# Reading a nanobody interface on a BON domain, one substitution at a time

The target is a BON domain-containing protein from bacteria: MVVGGAAGGGYYVGKDQRSVGQISDDTAITARINSHYLRDPDIKSRDIDVDTYQGVVTLHGTVPSTQALGRAIAIAKATKGVKQVVSKLSVAPGQ

The binder is a nanobody, and this is its starting sequence, the first template: EVQLVESGGGVVQPGGSLRLSCVASRILSDDDPMAWYRQTPGNQRDWLATIVDESMILYADSVKGRFTVSRDNAKNTVYLQMNSLRPEDTALYYCRDYRYDYWGQGTLVTVSS

Predicted structure:
Amino acid sequence: MVVGGAAGGGYYVGKDQRSVGQISDDTAITARINSHYLRDPDIKSRDIDVDTYQGVVTLHGTVPSTQALGRAIAIAKATKGVKQVVSKLSVAPGQ
Amino acid sequence: EVQLVESGGGVVQPGGSLRLSCVASRILSDDDPMAWYRQTPGNQRDWLATIVDESMILYADSVKGRFTVSRDNAKNTVYLQMNSLRPEDTALYYCRDYRYDYWGQGTLVTVSS
């Protein structure tokens, strides 16, 4: 049932409001998004850091083009369980 | 044997429709991501749509609402239904197999009055 914690290491803001089930769901969402990025030949999944909290996905990192940016966001939005996507990705041309 | 063969291209008037087919020479499953791209001379290939796994289907903004991708794994075929075609849709259309990173040879679509 419950496996692992939040992606990107530990966090604490005095209180984490998630249940054990919500943490498990968020971890599964992160894993699923990363799996989809790995299967896209034009996305370097290691350049994207995916963090999920209560179904809200935040994307950090770089992508090589605006087309790749749009696709990375679309993948996250289409992933099961995702309620919202916040993109903090930047385009690193020349890749 | 051919890895991916696109067909269904042709000449059509603006506002018209075409359905492209991409037949794979291997067994496709619901978990095999397949994609459509297009290219005009002198430009890089533009991504249009991906059918990722099971029911996840993604579209570029430029074609969303006009193009629909689907698959029929019993026929090892992916389709691109193109509606409300515009002159800027004139291009060579390619299918791409994401698992093995293969491209087809392309099928030409010309939209002109």

Residues are numbered sequentially along each chain shown. Every structure here is a model, and every outcome reflects how a structure prediction model scores the interface; no experiment has confirmed any of it.

What does the nanobody face? The target offers a helical surface with two characters. Arg39 and Arg71 bring positive charge, while Ala74, Ile75 and Ala78 form a small greasy patch, with His36 nearby. Beside them runs a loop, Asp40-Pro41-Asp42, with negative charge at both ends.

How does the starting binder meet it? In CDR1, the backbone of Asp31 hydrogen-bonds to target Arg39, and Pro33 lies against the same arginine. In CDR2, Asp53 forms a salt bridge with Arg39, Met56 covers His36, Ala78 and Thr79, and Leu58 rests on Ala74 and Ile75. In CDR3, Arg96 pairs with Asp42 and touches Pro41, while Tyr98 covers Asp40 and Pro41. From the framework, Tyr37 hydrogen-bonds to Asp42, and Trp47 contacts Arg71 and makes a backbone hydrogen bond to Gln67.

## 1. Asp31 and Asp32 in CDR1

What happens when the tip of CDR1 becomes greasier at one position and longer at the next? The substitutions are D31L/D32E. Asp31 holds Arg39 through its backbone; Asp32 only grazes that arginine.

The pair is strongly disfavored by the calculation, and the template stays as it was. The model settles on no reliable placement for this variant, so there are no new contacts to read. One plausible reason is that leucine puts an uncharged side chain where an acid sat close to Arg39, though the pair cannot be split.

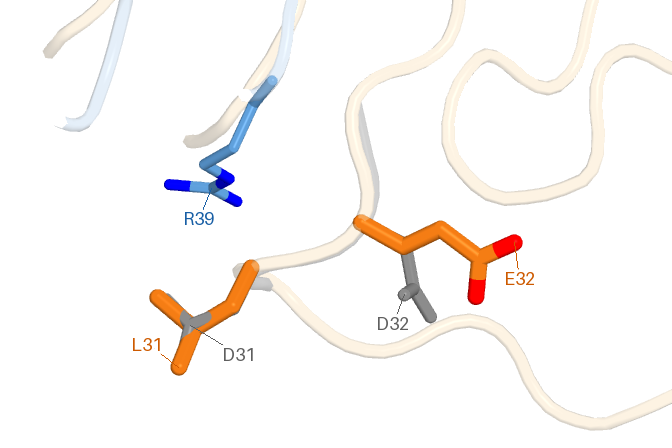
D31L/D32E laid onto the earlier design's pose, with the old side chains in gray, the new ones in orange and target Arg39 in blue. Only one of the repeated predictions is pictured each time, with dashes for its possible hydrogen bonds; a bond that most other predictions lack is treated as absent in the text.

## 2. Val52 and Asp53 in CDR2

Suppose the acid in CDR2 moves back by one position and an aromatic takes its place. The substitutions are V52D/D53Y. Val52 makes only slight contact with His36 and Arg39, while Asp53 carries the salt bridge to Arg39. Is the trade worth making?

It is computed to be favorable, by a plain margin, and both substitutions are carried into the template. Asp52 now forms the salt bridge with Arg39 and hydrogen-bonds to His36. Tyr53 hydrogen-bonds to Ser35 and covers His36 and Arg39. Asp31, unchanged, gains a salt bridge with Arg39 too. The likely reason is that the charge pairing survives while tyrosine adds a broad ring and a polar group; the two share the credit.

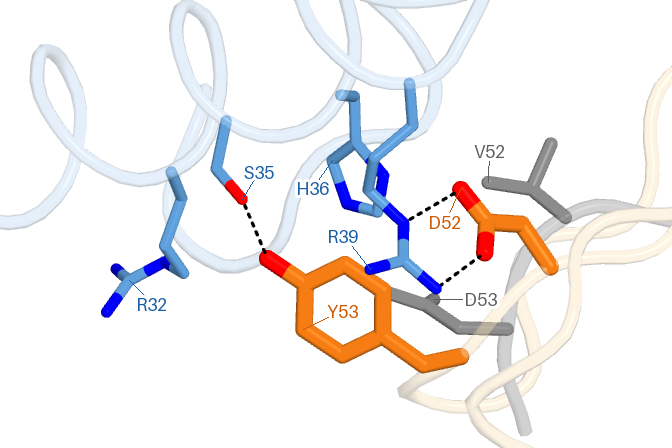
V52D/D53Y, with target residues Arg32, Ser35, His36 and Arg39 drawn.

## 3. Arg96 and Tyr98 in CDR3

Now turn to the loop side of the site. What if the charged residue becomes aromatic and the aromatic one becomes charged? The substitutions are R96F/Y98K. In the template, Arg96 pairs with Asp42 and touches Pro41, and Tyr98 lies over Asp40 and Pro41.

The calculation strongly disfavors the swap, so the template keeps both residues. No dependable pose emerges, and the fate of each contact is unknown. Phenylalanine cannot form a salt bridge with Asp42, which probably matters, but lysine at 98 may be equally to blame.

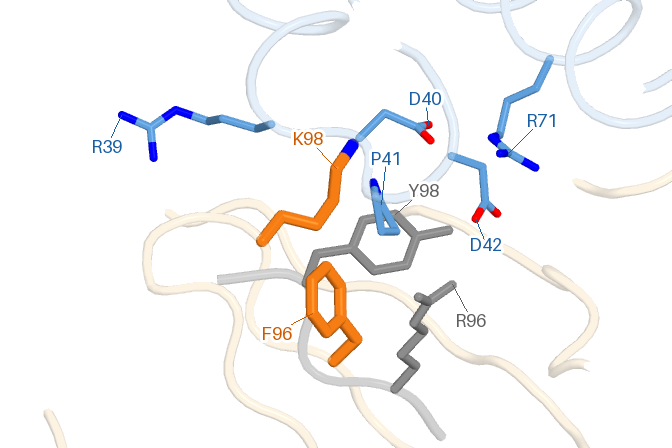
R96F/Y98K, with target residues Arg39, Asp40, Pro41, Asp42 and Arg71 drawn.

## 4. Leu58 in CDR2

Can moving a single methyl group matter? L58I keeps the side chain's size and greasiness but changes its branching. Leu58 sits on target Ala74 and Ile75.

The substitution is favored by the calculation, again plainly, and Ile58 joins the template. Its own contacts are the same two residues. Elsewhere, Tyr98 gains a hydrogen bond to Arg71, and Met56 loses its contact with Thr79. Perhaps isoleucine's shape suits this small patch slightly better, but the contacts alone do not settle why the gain appears.

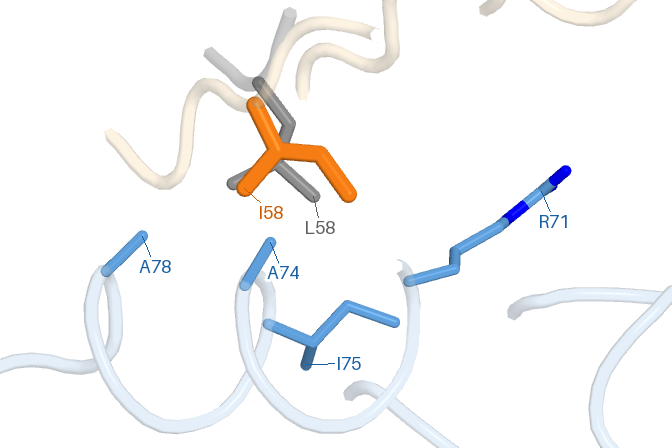
L58I, with target residues Arg71, Ala74, Ile75 and Ala78 drawn.

## 5. Asp32 in CDR1 and Arg96 in CDR3

What do we expect if two charges go at once, one from each end of the site? The substitutions are D32N/R96I. Asp32 barely reaches Arg39, whereas Arg96 holds Asp42 and touches Pro41.

This design is computed to be strongly unfavorable, and the template is unchanged. The variant has no trustworthy pose. Isoleucine, like the phenylalanine tried earlier at 96, cannot pair with Asp42, a likely part of the problem; the share owed to Asn32 stays open.

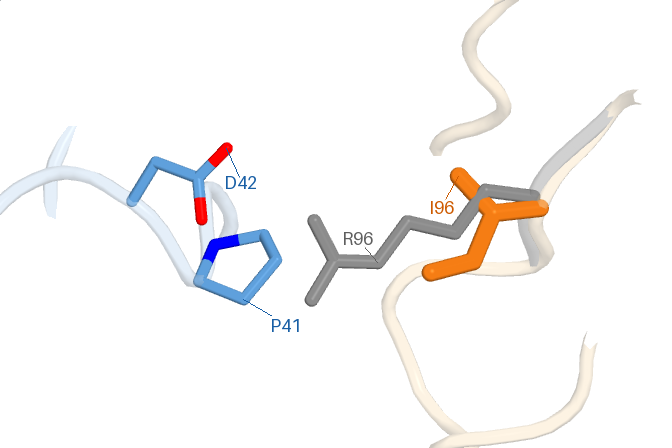
R96I laid onto the earlier design's pose, with target residues Pro41 and Asp42 drawn.

## 6. Asp31 in CDR1

Tyrosine does well at many antibody interfaces, so how does it fare at position 31? D31Y stands alone here. Asp31 now touches Arg39 twice over, through a backbone hydrogen bond and through a salt bridge.

The calculation disfavors it, plainly though not drastically, and aspartate stays. Tyr31 keeps the backbone hydrogen bond but not the salt bridge. That fits simple chemistry: tyrosine has no negative charge to offer an arginine.

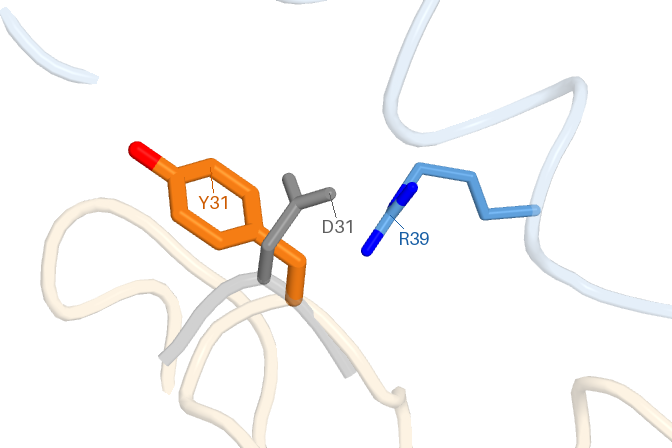
D31Y, with target Arg39 drawn.

## 7. Asp52 in CDR2

If the negative charge is what counts at 52, should a longer acid serve as well? D52E tests this directly. Asp52 pairs with Arg39, hydrogen-bonds to His36 and lies against both.

The answer is strongly unfavorable, as computed, and Asp52 remains. Glu52 keeps its contacts with His36 but loses Arg39 altogether. Other contacts go as well: the Asp31 backbone hydrogen bond to Arg39, the Tyr37 hydrogen bond to Asp42, and a salt bridge between binder Glu54 and target Arg32. New backbone hydrogen bonds from Arg45 and Trp47 to Gln67 do not make up for them. The extra length of glutamate is the probable culprit, since the charge is the same.

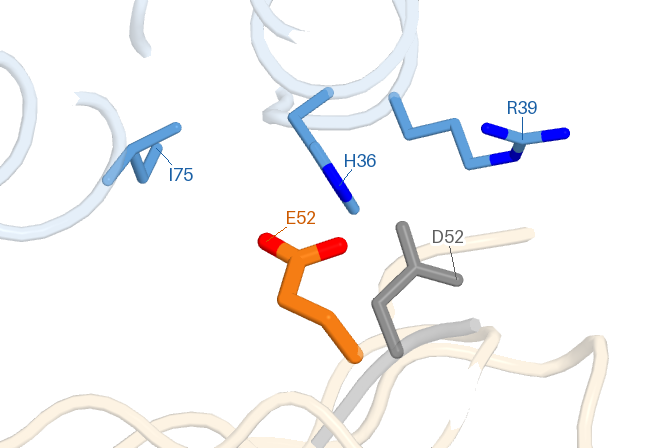
D52E, with target residues His36, Arg39 and Ile75 drawn.

## 8. Asp52 and Ile58 in CDR2

Could a large aromatic on the greasy patch change the picture for that longer acid? The substitutions are D52E/I58W, and Ile58 currently rests on Ala74 and Ile75.

The pair is strongly disfavored by the calculation and is not adopted. No firm pose is found. Because D52E already fares very badly alone, this result says little about tryptophan itself, although its bulk may be hard to fit over so small a patch.

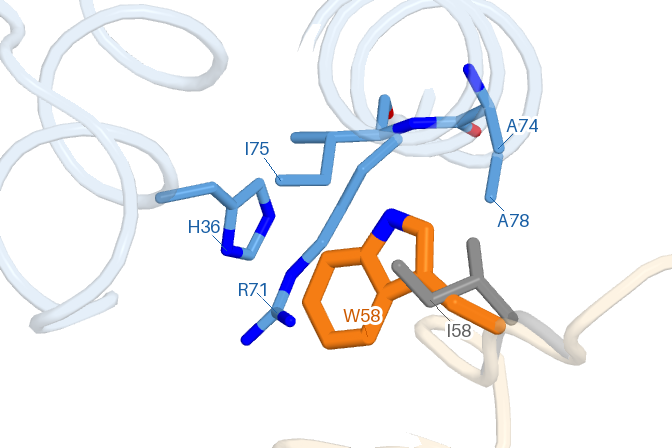
I58W laid onto the earlier design's pose, with target residues His36, Arg71, Ala74, Ile75 and Ala78 drawn.

## 9. Ile58 in CDR2

What if the side chain at 58 shrinks instead? I58V removes one carbon and keeps the branching next to the backbone. Ile58 still sits on Ala74 and Ile75.

The change is computed to be neutral, and the template keeps isoleucine. Val58 touches the same two residues. A likely reading is that either compact, branched, greasy side chain satisfies this patch.

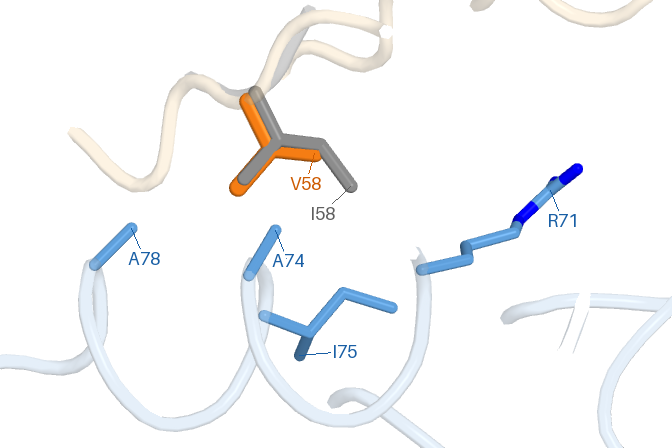
I58V, with target residues Arg71, Ala74, Ile75 and Ala78 drawn.

## 10. Pro33 in CDR1 and Ile57 in CDR2

How much rests on a proline that merely leans against an arginine? The substitutions are P33T/I57L. Pro33 lies on Arg39; Ile57 only brushes Ala78.

Together they are strongly disfavored by the calculation, and neither is kept. Thr33 makes only marginal contact with Arg39, and Leu57 touches Ala78 as lightly as before. The wider damage is greater: Asp31 and Asp52 both lose their salt bridges with Arg39, and Tyr37 loses Asp42, while Asp46 and Trp47 pick up contacts with Gln67. Losing the charge pairs to Arg39 probably explains much of the fall, but which substitution sets it off is unclear.

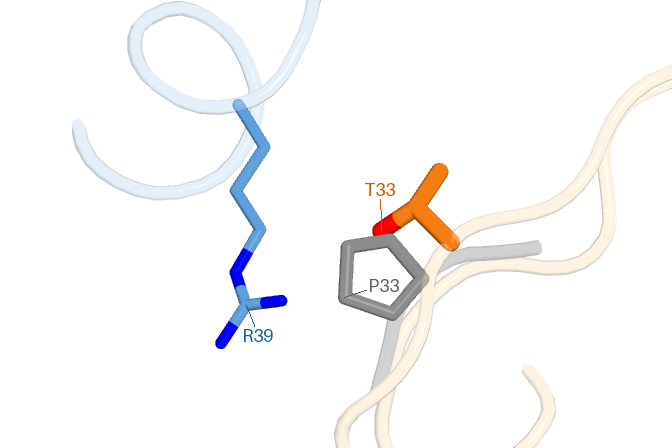
P33T, with target Arg39 drawn.

## 11. Asp31 in CDR1 and Tyr98 in CDR3

Would a longer acid at 31 and a positive charge at 98 be tolerated? The substitutions are D31E/Y98R. Asp31 holds Arg39 by backbone and side chain; Tyr98 covers Asp40 and Pro41 and hydrogen-bonds to Arg71.

The combination is computed to be strongly unfavorable, and the template stands. The model offers no settled pose. Arginine at 98 would bring positive charge near Arg71, which may repel it, yet Glu31 could also contribute.

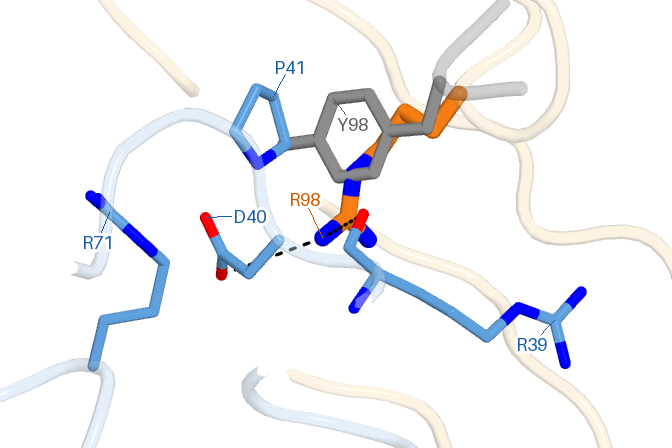
Y98R, with target residues Arg39, Asp40, Pro41 and Arg71 drawn.

## 12. Asp31 in CDR1 and Tyr53 in CDR2

Arg39 is surrounded by binder side chains. What if two of them change character together? The substitutions are D31Q/Y53K. Asp31 supplies a salt bridge, and Tyr53 hydrogen-bonds to Ser35 while covering Ser35, His36 and Arg39.

The calculation strongly disfavors the pair, which is dropped. No reliable pose is available. The chemistry suggests a reason: glutamine removes a negative charge near Arg39 and lysine adds a positive one, though their effects cannot be separated.

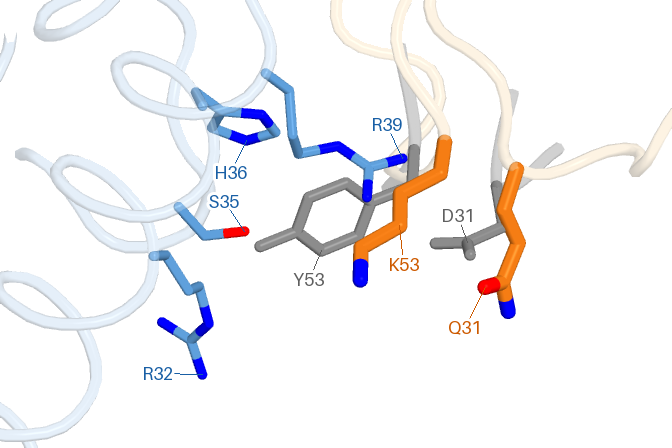
D31Q/Y53K laid onto the earlier design's pose, with target residues Arg32, Ser35, His36 and Arg39 drawn.

## 13. Asp32 in CDR1 and Asp101 in CDR3

Do residues with little or no contact matter? The substitutions are D32G/D101E. Asp32 just grazes Arg39, and Asp101 has no steady contact with the target.

Even so, the result is strongly unfavorable by computation, and both aspartates stay. Gly32 and Glu101 touch the target no more and no less than their predecessors. The losses lie elsewhere: the Asp31 salt bridge with Arg39 and the Arg96 contact with Pro41. An indirect effect on the loops is possible, but the contacts do not show how it arises.

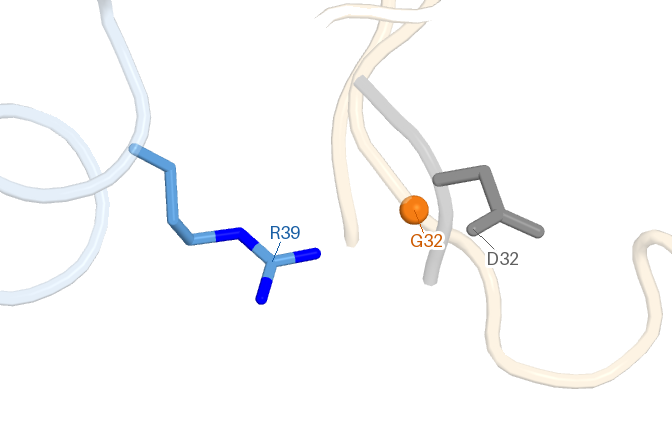
D32G, with target Arg39 drawn.

## 14. Asp31 and Pro33 in CDR1

Tyrosine returns at 31, now with a charged neighbor. What does D31Y/P33R do? Asp31 pairs with Arg39, and Pro33 rests on it.

This design is strongly disfavored by the calculation, a heavier penalty than D31Y drew alone, and the template is retained. No convincing pose results. Arginine at 33 would place like charge beside Arg39, a plausible source of the added harm.

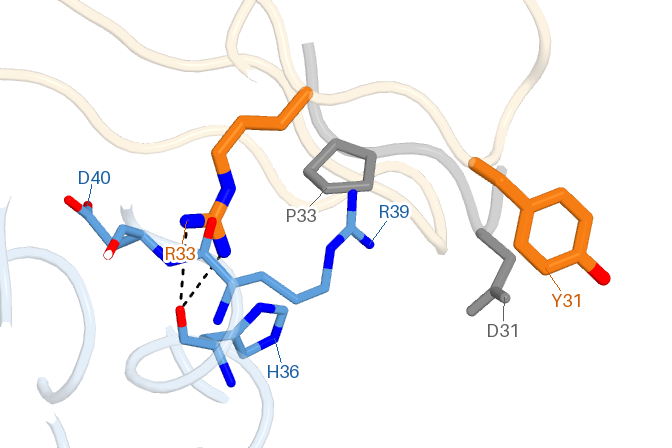
D31Y/P33R, with target residues His36, Arg39 and Asp40 drawn.

## 15. Tyr53 in CDR2

Is any aromatic ring good enough at 53? Y53H offers a smaller, more polar one. Tyr53 hydrogen-bonds to Ser35 and covers Ser35, His36 and Arg39.

Histidine is computed to be unfavorable, by a plain margin, so tyrosine stays. His53 still covers His36 and Arg39 but no longer touches Ser35. Tyr98 also loses its hydrogen bond to Arg71, while Trp47 gains a backbone one to Gln67. The smaller ring likely gives up useful reach.

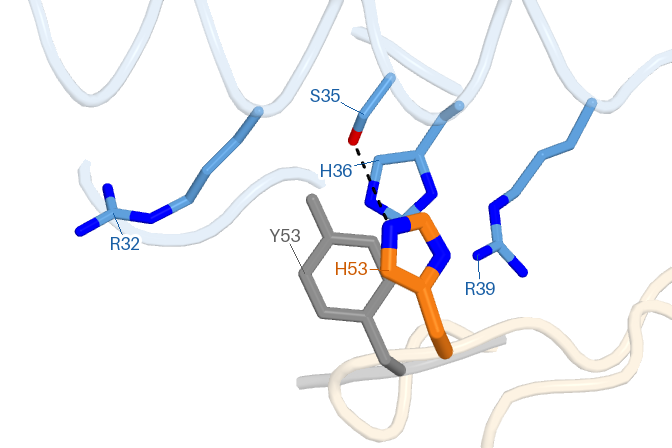
Y53H, with target residues Arg32, Ser35, His36 and Arg39 drawn.

## 16. Thr50 and Met56 in CDR2

What if CDR2 gives up some bulk? The substitutions are T50A/M56S. Thr50 barely meets Arg71, while Met56 covers His36, Ile75 and Ala78.

The pair is strongly disfavored by the calculation, and the template is unchanged. Ala50 has no steady contact. Ser56 hydrogen-bonds to His36 but abandons Ile75 and Ala78. Ile58 gains contact with His36, yet Asp52 loses its own contacts there, and Tyr37 loses Asp42. Replacing a long greasy side chain with a small polar one probably costs the most, though T50A is not tested apart.

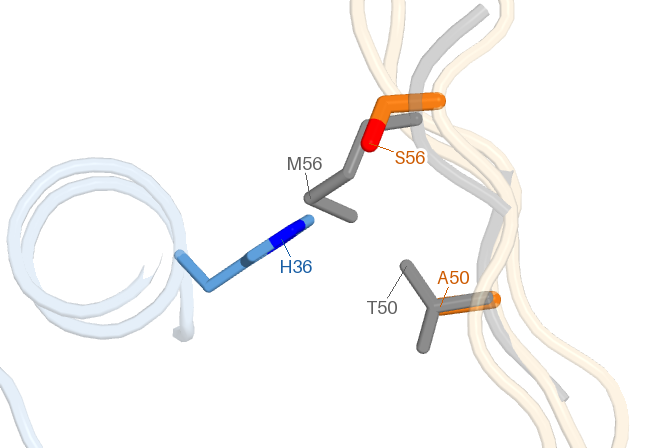
T50A/M56S, with the old binder laid onto the new pose and target His36 drawn.

## What this target wants from a binder

The best design overall carries V52D/D53Y/L58I, and the calculation favors it over the start by a large margin: EVQLVESGGGVVQPGGSLRLSCVASRILSDDDPMAWYRQTPGNQRDWLATIDYESMIIYADSVKGRFTVSRDNAKNTVYLQMNSLRPEDTALYYCRDYRYDYWGQGTLVTVSS

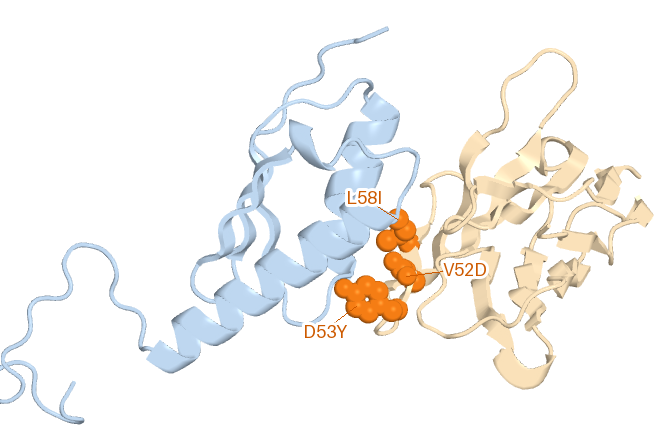
The whole final complex, target in pale blue and binder in pale orange, with the side chains that differ from the start as orange spheres.

What, then, do the predictions favor? First, negative charge around target Arg39. Aspartate at 52 is the clearest case, since glutamate alone fares far worse; length matters there as well as charge. Aspartate is also preferred at 31, where tyrosine alone is worse. Leucine, glutamine and glutamate at 31 appear only in failing pairs, so their own effects are uncertain.

Second, position 53 suits tyrosine, which reaches Ser35 as well as His36 and Arg39. Histidine is a poorer substitute, and lysine looks unpromising, though it was tried only alongside D31Q.

Third, the patch of Ala74 and Ile75 wants a compact greasy residue at 58. Isoleucine is favored over leucine, and valine matches it. Tryptophan remains unresolved. Next door, methionine at 56 seems worth keeping for its cover of Ile75 and Ala78.

Fourth, the Asp40-Pro41-Asp42 loop appears to want arginine at 96, to pair with Asp42, and tyrosine at 98. Every replacement at these positions came with a partner, so this advice is reasonable rather than proven. The same caution covers Pro33, where threonine and arginine both sit in strongly disfavored pairs.

What should be avoided? Most of all, losing acids near Arg39 or adding positive charge there. Nor should quiet positions be assumed free: changes at 32 always came in disfavored pairs, even though Asp32 hardly meets the target.